# Designing a nanobody against an IS200-like transposase domain

The target is a transposase IS200-like domain-containing protein from Weeksellaceae: MQIREQHLEESRFYHIYNRGINGQPIFLNDNHYKFFLKKTEKYLLSYFDIYAYCLMRNHFHFLLRTKELDPDIFPKSNGKTQGLHSAHHVYSKQLGKLISSYTQAFNKVEKRHGPLLESP

The starting binder is a nanobody (VHH): QVQLQESGGGLVQTGGSLRLSCKASGRYFSAYSVAWSRQAPGKQREFVASISNDGSTTYYSGSVKGRFTVSRDNAKETVYLQMNDLKPEDSAVYYCAAVLLGRDPERLELFVYWGRGTQVTVSS

Structure prediction before any mutation:
């Protein structure tokens, strides 16, 4: 899982990708692509600028730039966000929410259970 | 979430012009590509034109290329379709639709948000 290979900081570019476990398809029809894009809007657009994406049958890619975090919500100590509010944790949480929410939607409509995408 | 509303439709004579508008409301409109489609009675919905989220790339169906121009103003959250040299076969309900970034402009089934449509009628 390549998300965990990079430390996520404010205002930086990242290539983010993930794939289905054992290469399994993660998008079987047009509704699955739409579910994923709606979750992307919900969880990513407040925290990332999305420059490109590619949704393939068994994997996806994003080219993202992290937005500056609102200091009224994520106060900085000595110019840095620390601990549970570190920039890395904030961005990683949103990416995790996208994956988890999509997996739950996919599992519900496909009547399956368990993880869908490779672990971070 | 994006809500879309079309306007500018109406009755026009053959050879005339109309300008349609697709006004968006919601957050992050500049992250969305917009497509125009149309549907005449008894016919399938067809792709007309599309414009990328930053306006740098446009696409047209063969039936409208050279006559229609799509453009956008992200500050006004609006996409336009300028329709010139209108023909009776252009009569249809015109819909705008939006998808995040979007790289397959003719695959209307991938578009997530849709407007209610505006009627264009071109008389002989």
């Amino acid at each position: 899982m390549q998300i965990r290979e990079q430390h996520l900081e404010e205002s930086r570019f990242y290539h983010i990708y993930n794939r289905g476990i054992n290469g399994q398809p993660i998008f079987l029809n047009d509704n699955h692509y739409k579910f994923f894009l709606k979750k992307t809007e919900k969880y990513l657009l407040s925290y990332f600028d999305i420059y490109a994406y590619c949704l393939m049958r068994n994997h996806f890619h994003f080219l993202l730039r992290t937005k500056e975090l609102d200091p009224d919500i994520f106060p900085k100590s000595n110019g840095k966000t620390q601990g549970l509010h570190s920039a890395h944790h904030v961005y990683s949480k949103q990416l995790g929410k996208l994956i988890s929410s999509y997996t739950q939607a996919f599992n519900k409509v496909e009547k399956r259970h368990g993880p869908l995408l490779e672990s971070p | 979430q994006v809500q879309l509303q079309e306007s500018g439709g109406g009755l026009v004579q053959t050879g005339g012009s109309l300008r349609l508008s697709c006004k968006a409301s919601g957050r992050y409109f500049s992250a969305y590509s917009v497509a125009w489609s149309r549907q005449a009675p008894g016919k399938q919905r067809e792709f007309v034109a599309s414009i990328s989220n930053d306006g740098s790339t446009t696409y047209y169906s063969g039936s409208v290329k050279g006559r229609f121009t799509v453009s956008r103003d992200n500050a006004k959250e609006t996409v336009y379709l300028q329709m010139n040299d209108l023909k009776p076969e252009d009569s249809a309900v015109y819909y705008c639709a939006a998808v995040l970034l979007g790289r397959d402009p003719e695959r209307l089934e991938l578009f997530v948000y849709w407007g209610r449509g505006t009627q264009v009628t071109v008389s002989s």

The target site combines a helical stretch from Asp30 to Leu45, strand residues Ile50 to Tyr53, and loop residues Ser46 and Lys67. The binder meets it mainly through CDR1 and CDR3. Numbering is sequential along each chain, without an antibody numbering scheme.

Every structure and outcome here is computed, and no affinity has been measured. Each round mutates the binder and compares the variant with the best design so far.

## Round 1: Pro105Ile

Q: Is Pro105Ile predicted to gain or lose affinity?

A: Neither, so proline stays. The binder settles somewhat differently on the target, but neither proline nor isoleucine at this CDR3 position makes a lasting contact.

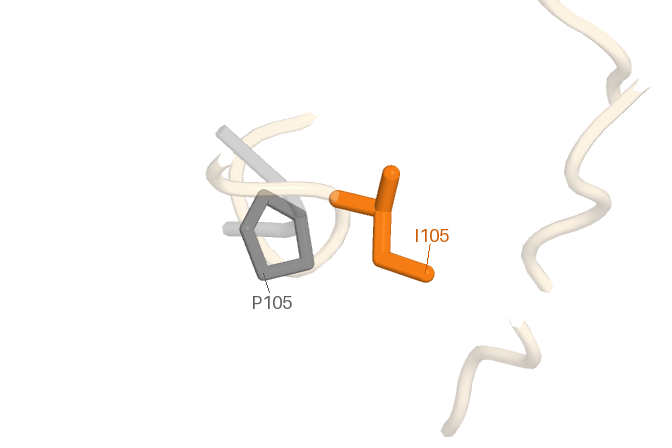
Pro105Ile, with no target residue near enough to draw; close-ups show old side chains in gray, new ones in orange and target residues in blue. Only one of the repeated predictions is pictured each time, with dashes for its possible hydrogen bonds; only those that persist from model to model count as bonds in the text.

## Round 2: Tyr32Asn

Q: Is Tyr32Asn expected to keep, gain or lose binding?

A: It is likely to keep it, and the mutation is not adopted. Tyr32 in CDR1 hydrogen-bonds to the target's Glu41, whereas the shorter asparagine finds no consistent partner. The contacts do not explain why that loss is tolerated.

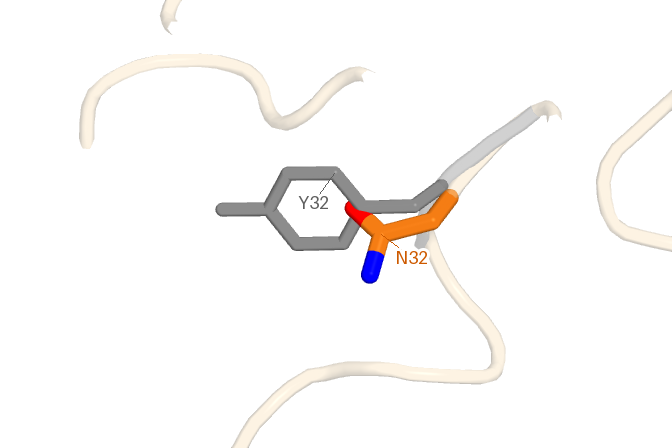
Tyr32Asn, with the old binder overlaid on the new pose and no target residue near enough to draw.

## Round 3: Tyr28Phe

Q: Is the prediction for Tyr28Phe better, worse or a tie?

A: Far worse, so tyrosine stays. Tyr28 in CDR1 rests against the target's Leu45 and hydrogen-bonds to Ser46. Phenylalanine lacks only the hydroxyl, yet the variant cannot be placed reliably, suggesting that this polar tip helps anchor the loop.

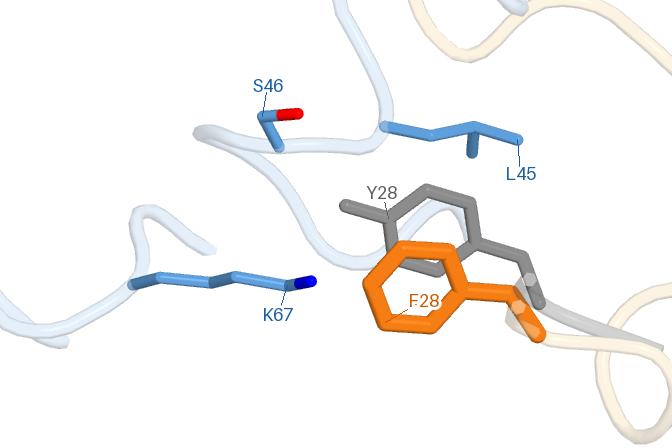
Tyr28Phe overlaid on the earlier pose, with target Leu45, Ser46 and Lys67.

## Round 4: Arg107Gly

Q: Does Arg107Gly reduce the predicted affinity?

A: Yes, sharply, and it is dropped. Arg107 in CDR3 forms a salt bridge with the target's Asp30, and with glycine no dependable binding arrangement emerges. Losing the charge pair is a likely cause, though glycine may also loosen the loop.

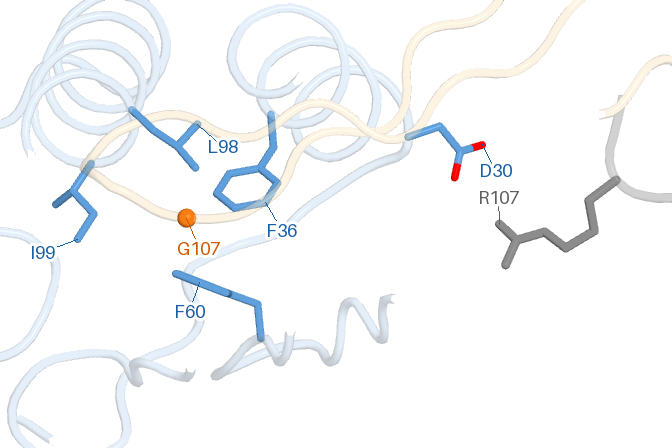
Arg107Gly overlaid on the earlier pose, with target Asp30, Phe36, Phe60, Leu98 and Ile99.

## Round 5: Val112Leu

Q: Is Val112Leu predicted to bind less well than the best design so far?

A: No, it is predicted to bind better and is carried forward. Valine at this CDR3 position lies against the target's Lys38. With leucine, the binder repositions and the side chain meets Lys34. Lysine has a long hydrocarbon stem, which leucine's extra reach may cover more comfortably.

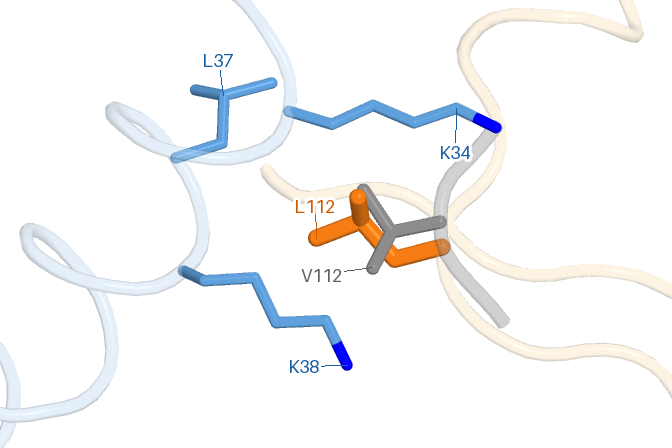
Val112Leu with target Lys34, Leu37 and Lys38.

## Round 6: Tyr28Arg

Q: Does Tyr28Arg gain or lose modelled affinity?

A: It loses a great deal and is set aside. Like tyrosine, arginine touches the target's Leu45 and hydrogen-bonds to Ser46. It also leans on Ser46 and bonds to the Leu45 backbone, but brings positive charge close to the target's Lys67. Repulsion and the missing ring may outweigh those additions.

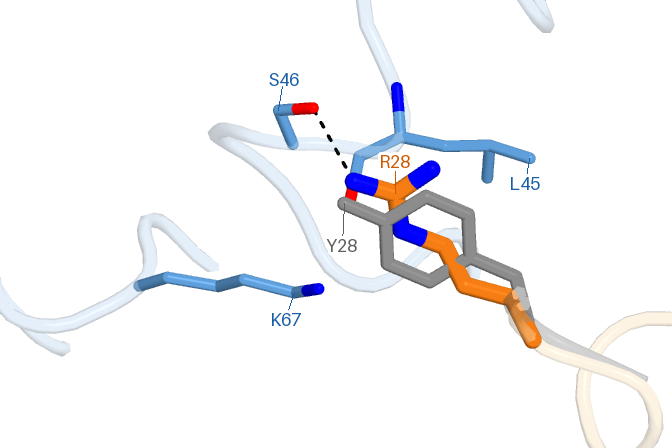
Tyr28Arg with target Leu45, Ser46 and Lys67.

## Round 7: Ala31Leu + Val99Ile

Q: Should we expect Ala31Leu + Val99Ile to keep, gain or lose binding?

A: The pair is likely to gain binding, and both mutations are kept. In CDR3, Val99 only grazes the target's Leu37 and Tyr53, while the larger isoleucine sits firmly against Leu37. In CDR1, Leu31 merely brushes the target's Leu45, as alanine does. The binder's Leu100 loses its packing with Thr40 and Leu45. Better hydrophobic fit at Leu37 is plausible, but neither mutation can be credited alone.

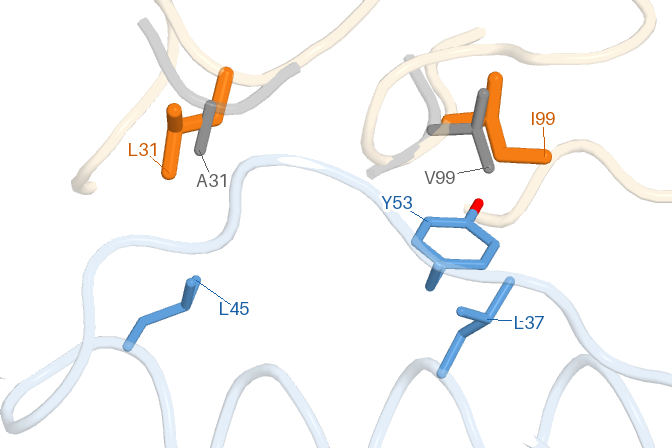
Ala31Leu + Val99Ile with target Leu37, Leu45 and Tyr53.

## Round 8: Arg103Leu

Q: Which label fits the Arg103Leu prediction: better, worse or tie?

A: Tie, so arginine remains. Arg103 in CDR3 lies against the target's Tyr53, and leucine does not maintain that contact, which therefore appears to contribute little.

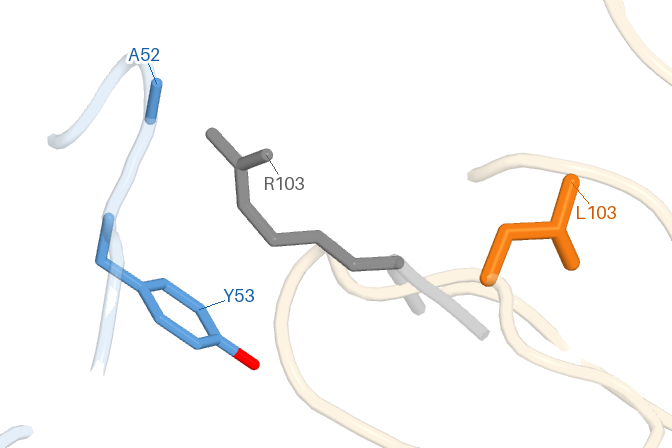
Arg103Leu with target Ala52 and Tyr53.

## Round 9: Phe111Gln + Tyr113Leu

Q: Does Phe111Gln + Tyr113Leu lower the computed affinity?

A: Yes, greatly, and both CDR3 mutations are discarded. Phe111 only skims the target's Lys34, while Tyr113 presses against Glu41 and hydrogen-bonds to it. The variant has no trustworthy placement. Leucine cannot supply tyrosine's hydrogen bond, but losing the ring at 111 could also be responsible.

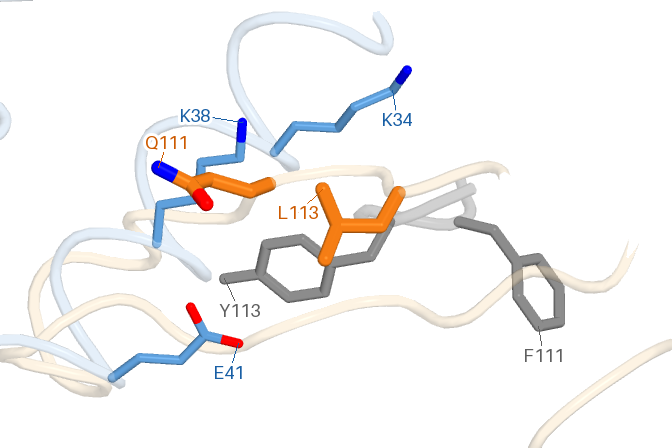
Phe111Gln + Tyr113Leu overlaid on the earlier pose, with target Lys34, Lys38 and Glu41.

## Round 10: Leu31Arg + Phe111Val

Q: Is Leu31Arg + Phe111Val expected to bind less well?

A: Yes, it is expected to bind far less well, and neither mutation is kept. The original residues make only glancing contact, Leu31 with the target's Leu45 and Phe111 with Lys34, yet the variant's position becomes uncertain. Phe111 is replaced both here and in round 9, so it may support the shape of CDR3. A charge beside hydrophobic Leu45 could also hurt.

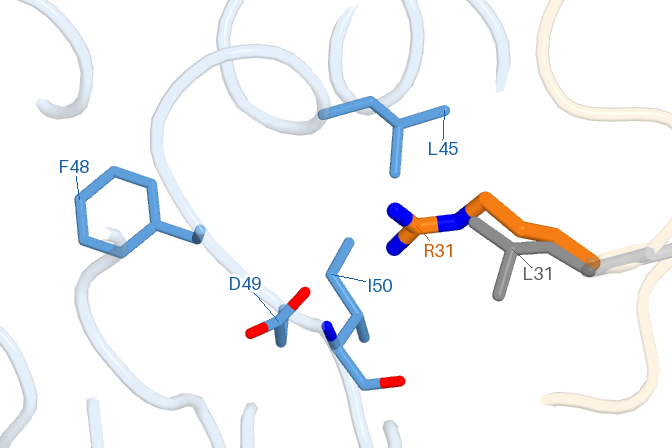
Leu31Arg overlaid on the earlier pose, with target Leu45, Phe48, Asp49 and Ile50.

## Round 11: Leu110Phe

Q: Would Leu110Phe gain or lose affinity in the prediction?

A: It loses heavily, so leucine stays. Both side chains at this CDR3 position rest against the target's Asp30, leaving the drop unexplained by contacts. The larger, flat ring may fit poorly.

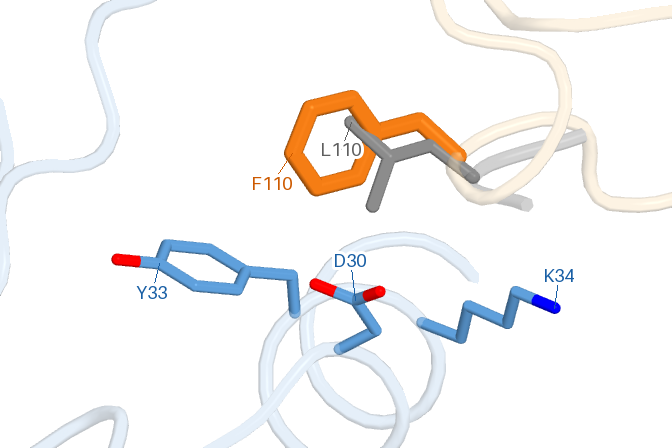
Leu110Phe with target Asp30, Tyr33 and Lys34.

## Round 12: Leu112Arg

Q: Is Leu112Arg likely to keep, gain or lose binding?

A: A large loss is predicted, and leucine is retained. Leu112 now nestles against the target's Lys34 and Leu37, while the arginine variant yields no convincing complex. A positive charge probably suits neither the hydrophobic Leu37 nor the nearby Lys34 and Lys38.

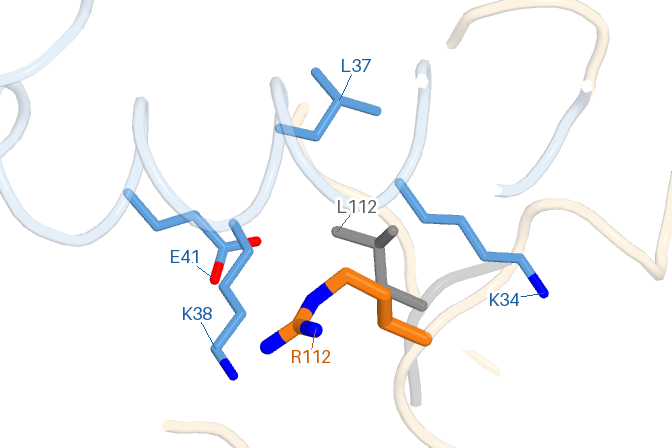
Leu112Arg with target Lys34, Leu37, Lys38 and Glu41.

## Round 13: Pro105Leu

Q: Is Pro105Leu computed to be better, worse or tied?

A: Better, and it joins the best design so far. Neither residue holds a target contact. Nearby, however, the backbone of the binder's Gly102 gains a hydrogen bond to the target's Tyr53, while Leu100 stops packing against that tyrosine. The benefit may come from reshaping CDR3. Isoleucine only tied in an earlier design, so removing proline is not necessarily enough.

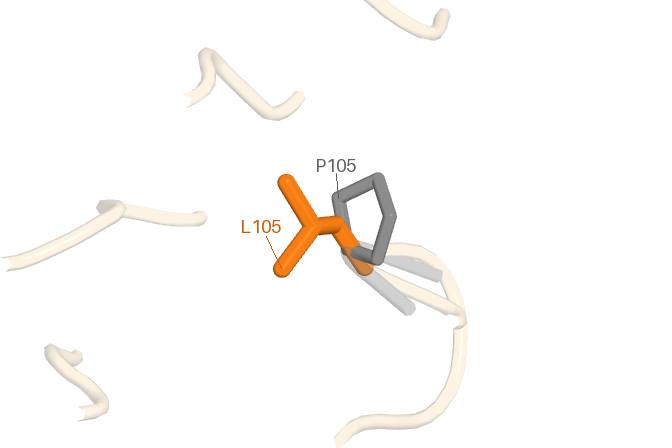
Pro105Leu, with no target residue near enough to draw.

## Round 14: Tyr32Phe

Q: Does Tyr32Phe reduce the modelled affinity?

A: Yes, by a wide margin, so tyrosine stays. Tyr32 both leans on and hydrogen-bonds to the target's Glu41, which phenylalanine hardly reaches. New contacts from the binder's Gln1 backbone to Glu41, Leu31 to Leu45 and Leu112 to Lys38 do not compensate. Asparagine also lost the hydrogen bond, yet tied. Perhaps a purely nonpolar ring is less welcome beside glutamate than a small polar group, or this later design depends more on the bond.

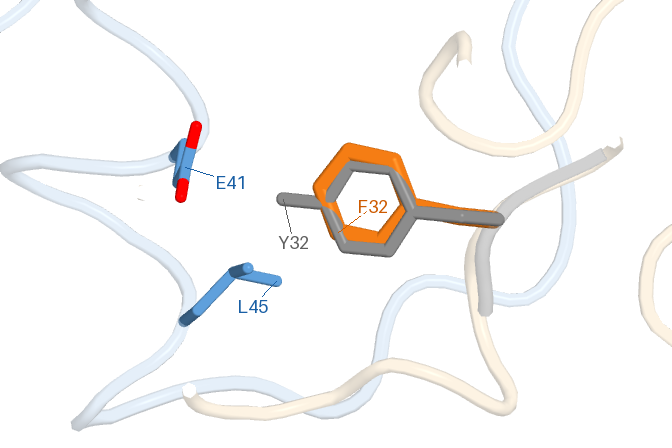
Tyr32Phe with target Glu41 and Leu45.

## Round 15: Asp54Thr + Arg103Leu

Q: Is binding predicted to be weaker with Asp54Thr + Arg103Leu?

A: No, it is predicted to be about the same, and the pair is not adopted. Position 54 in CDR2 stays clear of the target with either residue. Arg103 no longer has a regular partner, and leucine only grazes the target's Tyr53.

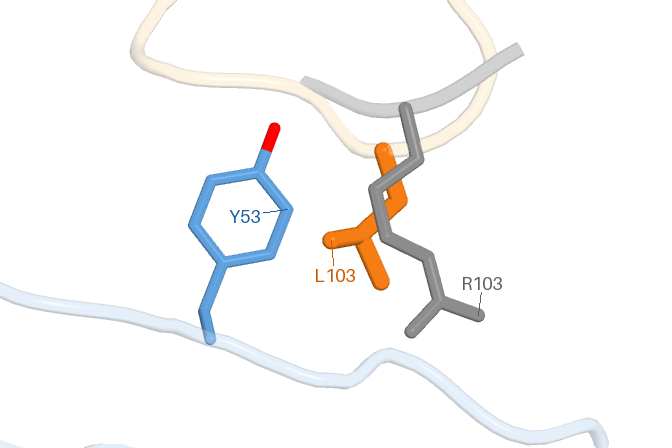
Arg103Leu with target Tyr53.

## Round 16: Arg103Leu

Q: On its own in the current design, does Arg103Leu gain or lose predicted affinity?

A: Neither, so arginine stays. Leucine again adds only a faint touch on the target's Tyr53 where arginine has no stable contact. As in round 8, this exchange of charge for hydrophobicity matters little.

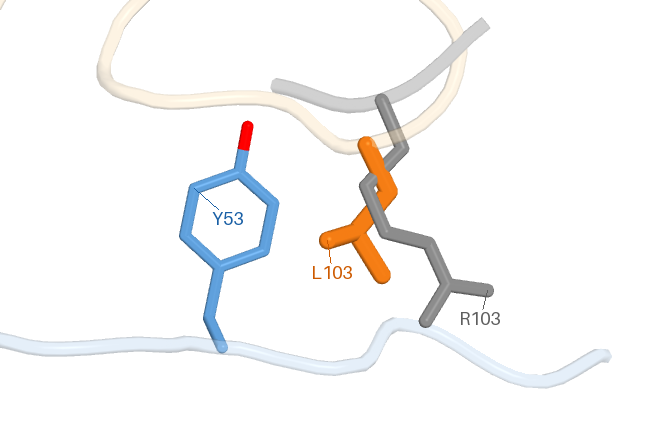
Arg103Leu alone, with target Tyr53.

## Round 17: Leu101Thr

Q: Is Leu101Thr expected to keep, gain or lose binding?

A: It is likely to lose much of it and is not kept. Leu101 in CDR3 fits against the target's Ile50 and Tyr53, and the threonine variant cannot be positioned with confidence. Shorter and more polar, threonine probably covers this hydrophobic strand surface poorly.

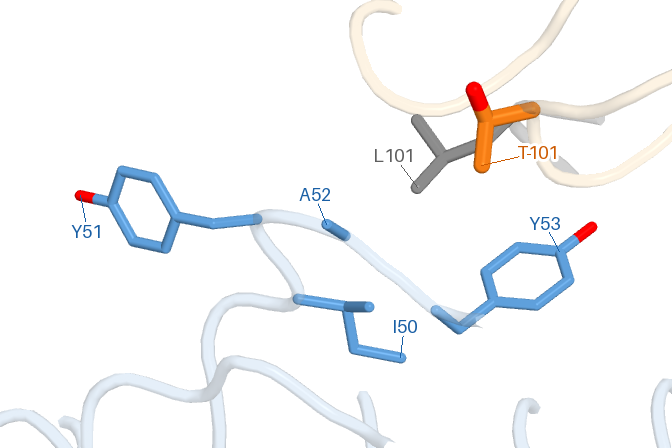
Leu101Thr with target Ile50, Tyr51, Ala52 and Tyr53.

## Round 18: Asp54Thr

Q: For Asp54Thr alone, is the prediction better, worse or a tie?

A: A tie, so aspartate remains. Neither side chain engages the target, consistent with this CDR2 position lying outside the interface.

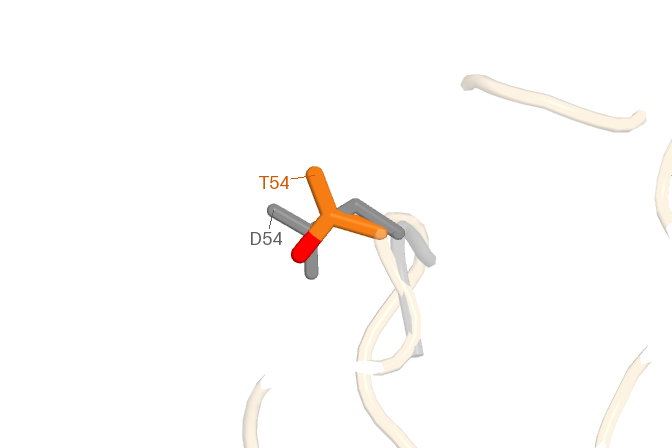
Asp54Thr, with no target residue near enough to draw.

## The resulting design

The best design overall comes from round 13 and carries Ala31Leu + Val99Ile + Pro105Leu + Val112Leu. It is predicted to bind far better than the starting nanobody, with a confidently modelled interface.

Its sequence is: QVQLQESGGGLVQTGGSLRLSCKASGRYFSLYSVAWSRQAPGKQREFVASISNDGSTTYYSGSVKGRFTVSRDNAKETVYLQMNDLKPEDSAVYYCAAILLGRDLERLELFLYWGRGTQVTVSS

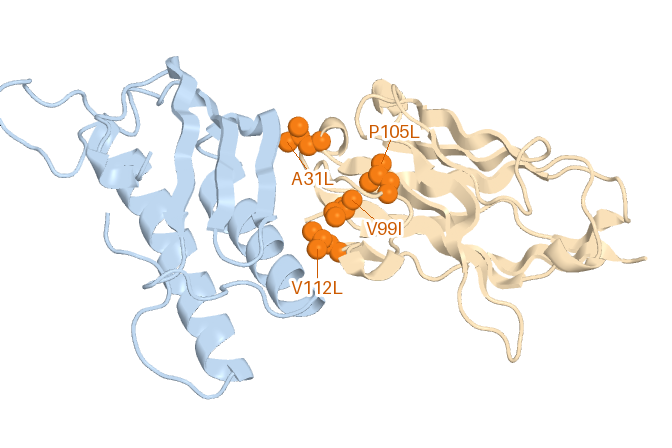
The whole final complex, with the target pale blue, the binder pale orange and side chains that differ from the start as orange spheres.

## What this target wants from a binder

The predictions favor aliphatic side chains in CDR3: Leu101 against the target's Ile50 and Tyr53, Ile99 against Leu37, Leu112 against Lys34 and Leu37, and Leu110 against Asp30 and Tyr33. They also favor Leu105, apparently for a loop shape in which the Gly102 backbone joins that of Leu100 in hydrogen-bonding to the target's Tyr53.

Around this packing, the favored design keeps polar anchors. Arg107 pairs with the target's Asp30, the Glu109 backbone bonds to Lys34, and Tyr32 and Tyr113 bond to Glu41. Tyr28 rests on the target's Leu45 and now bonds to its backbone. The case for Tyr113, as for Leu31, Ile99 and Phe111, rests on paired mutations.

The predictions argue against phenylalanine at binder positions 28, 32 and 110, arginine at 28 and 112 near the target's lysines, glycine at 107 and threonine at 101. The substitutions tried at 54 and 103 make little difference.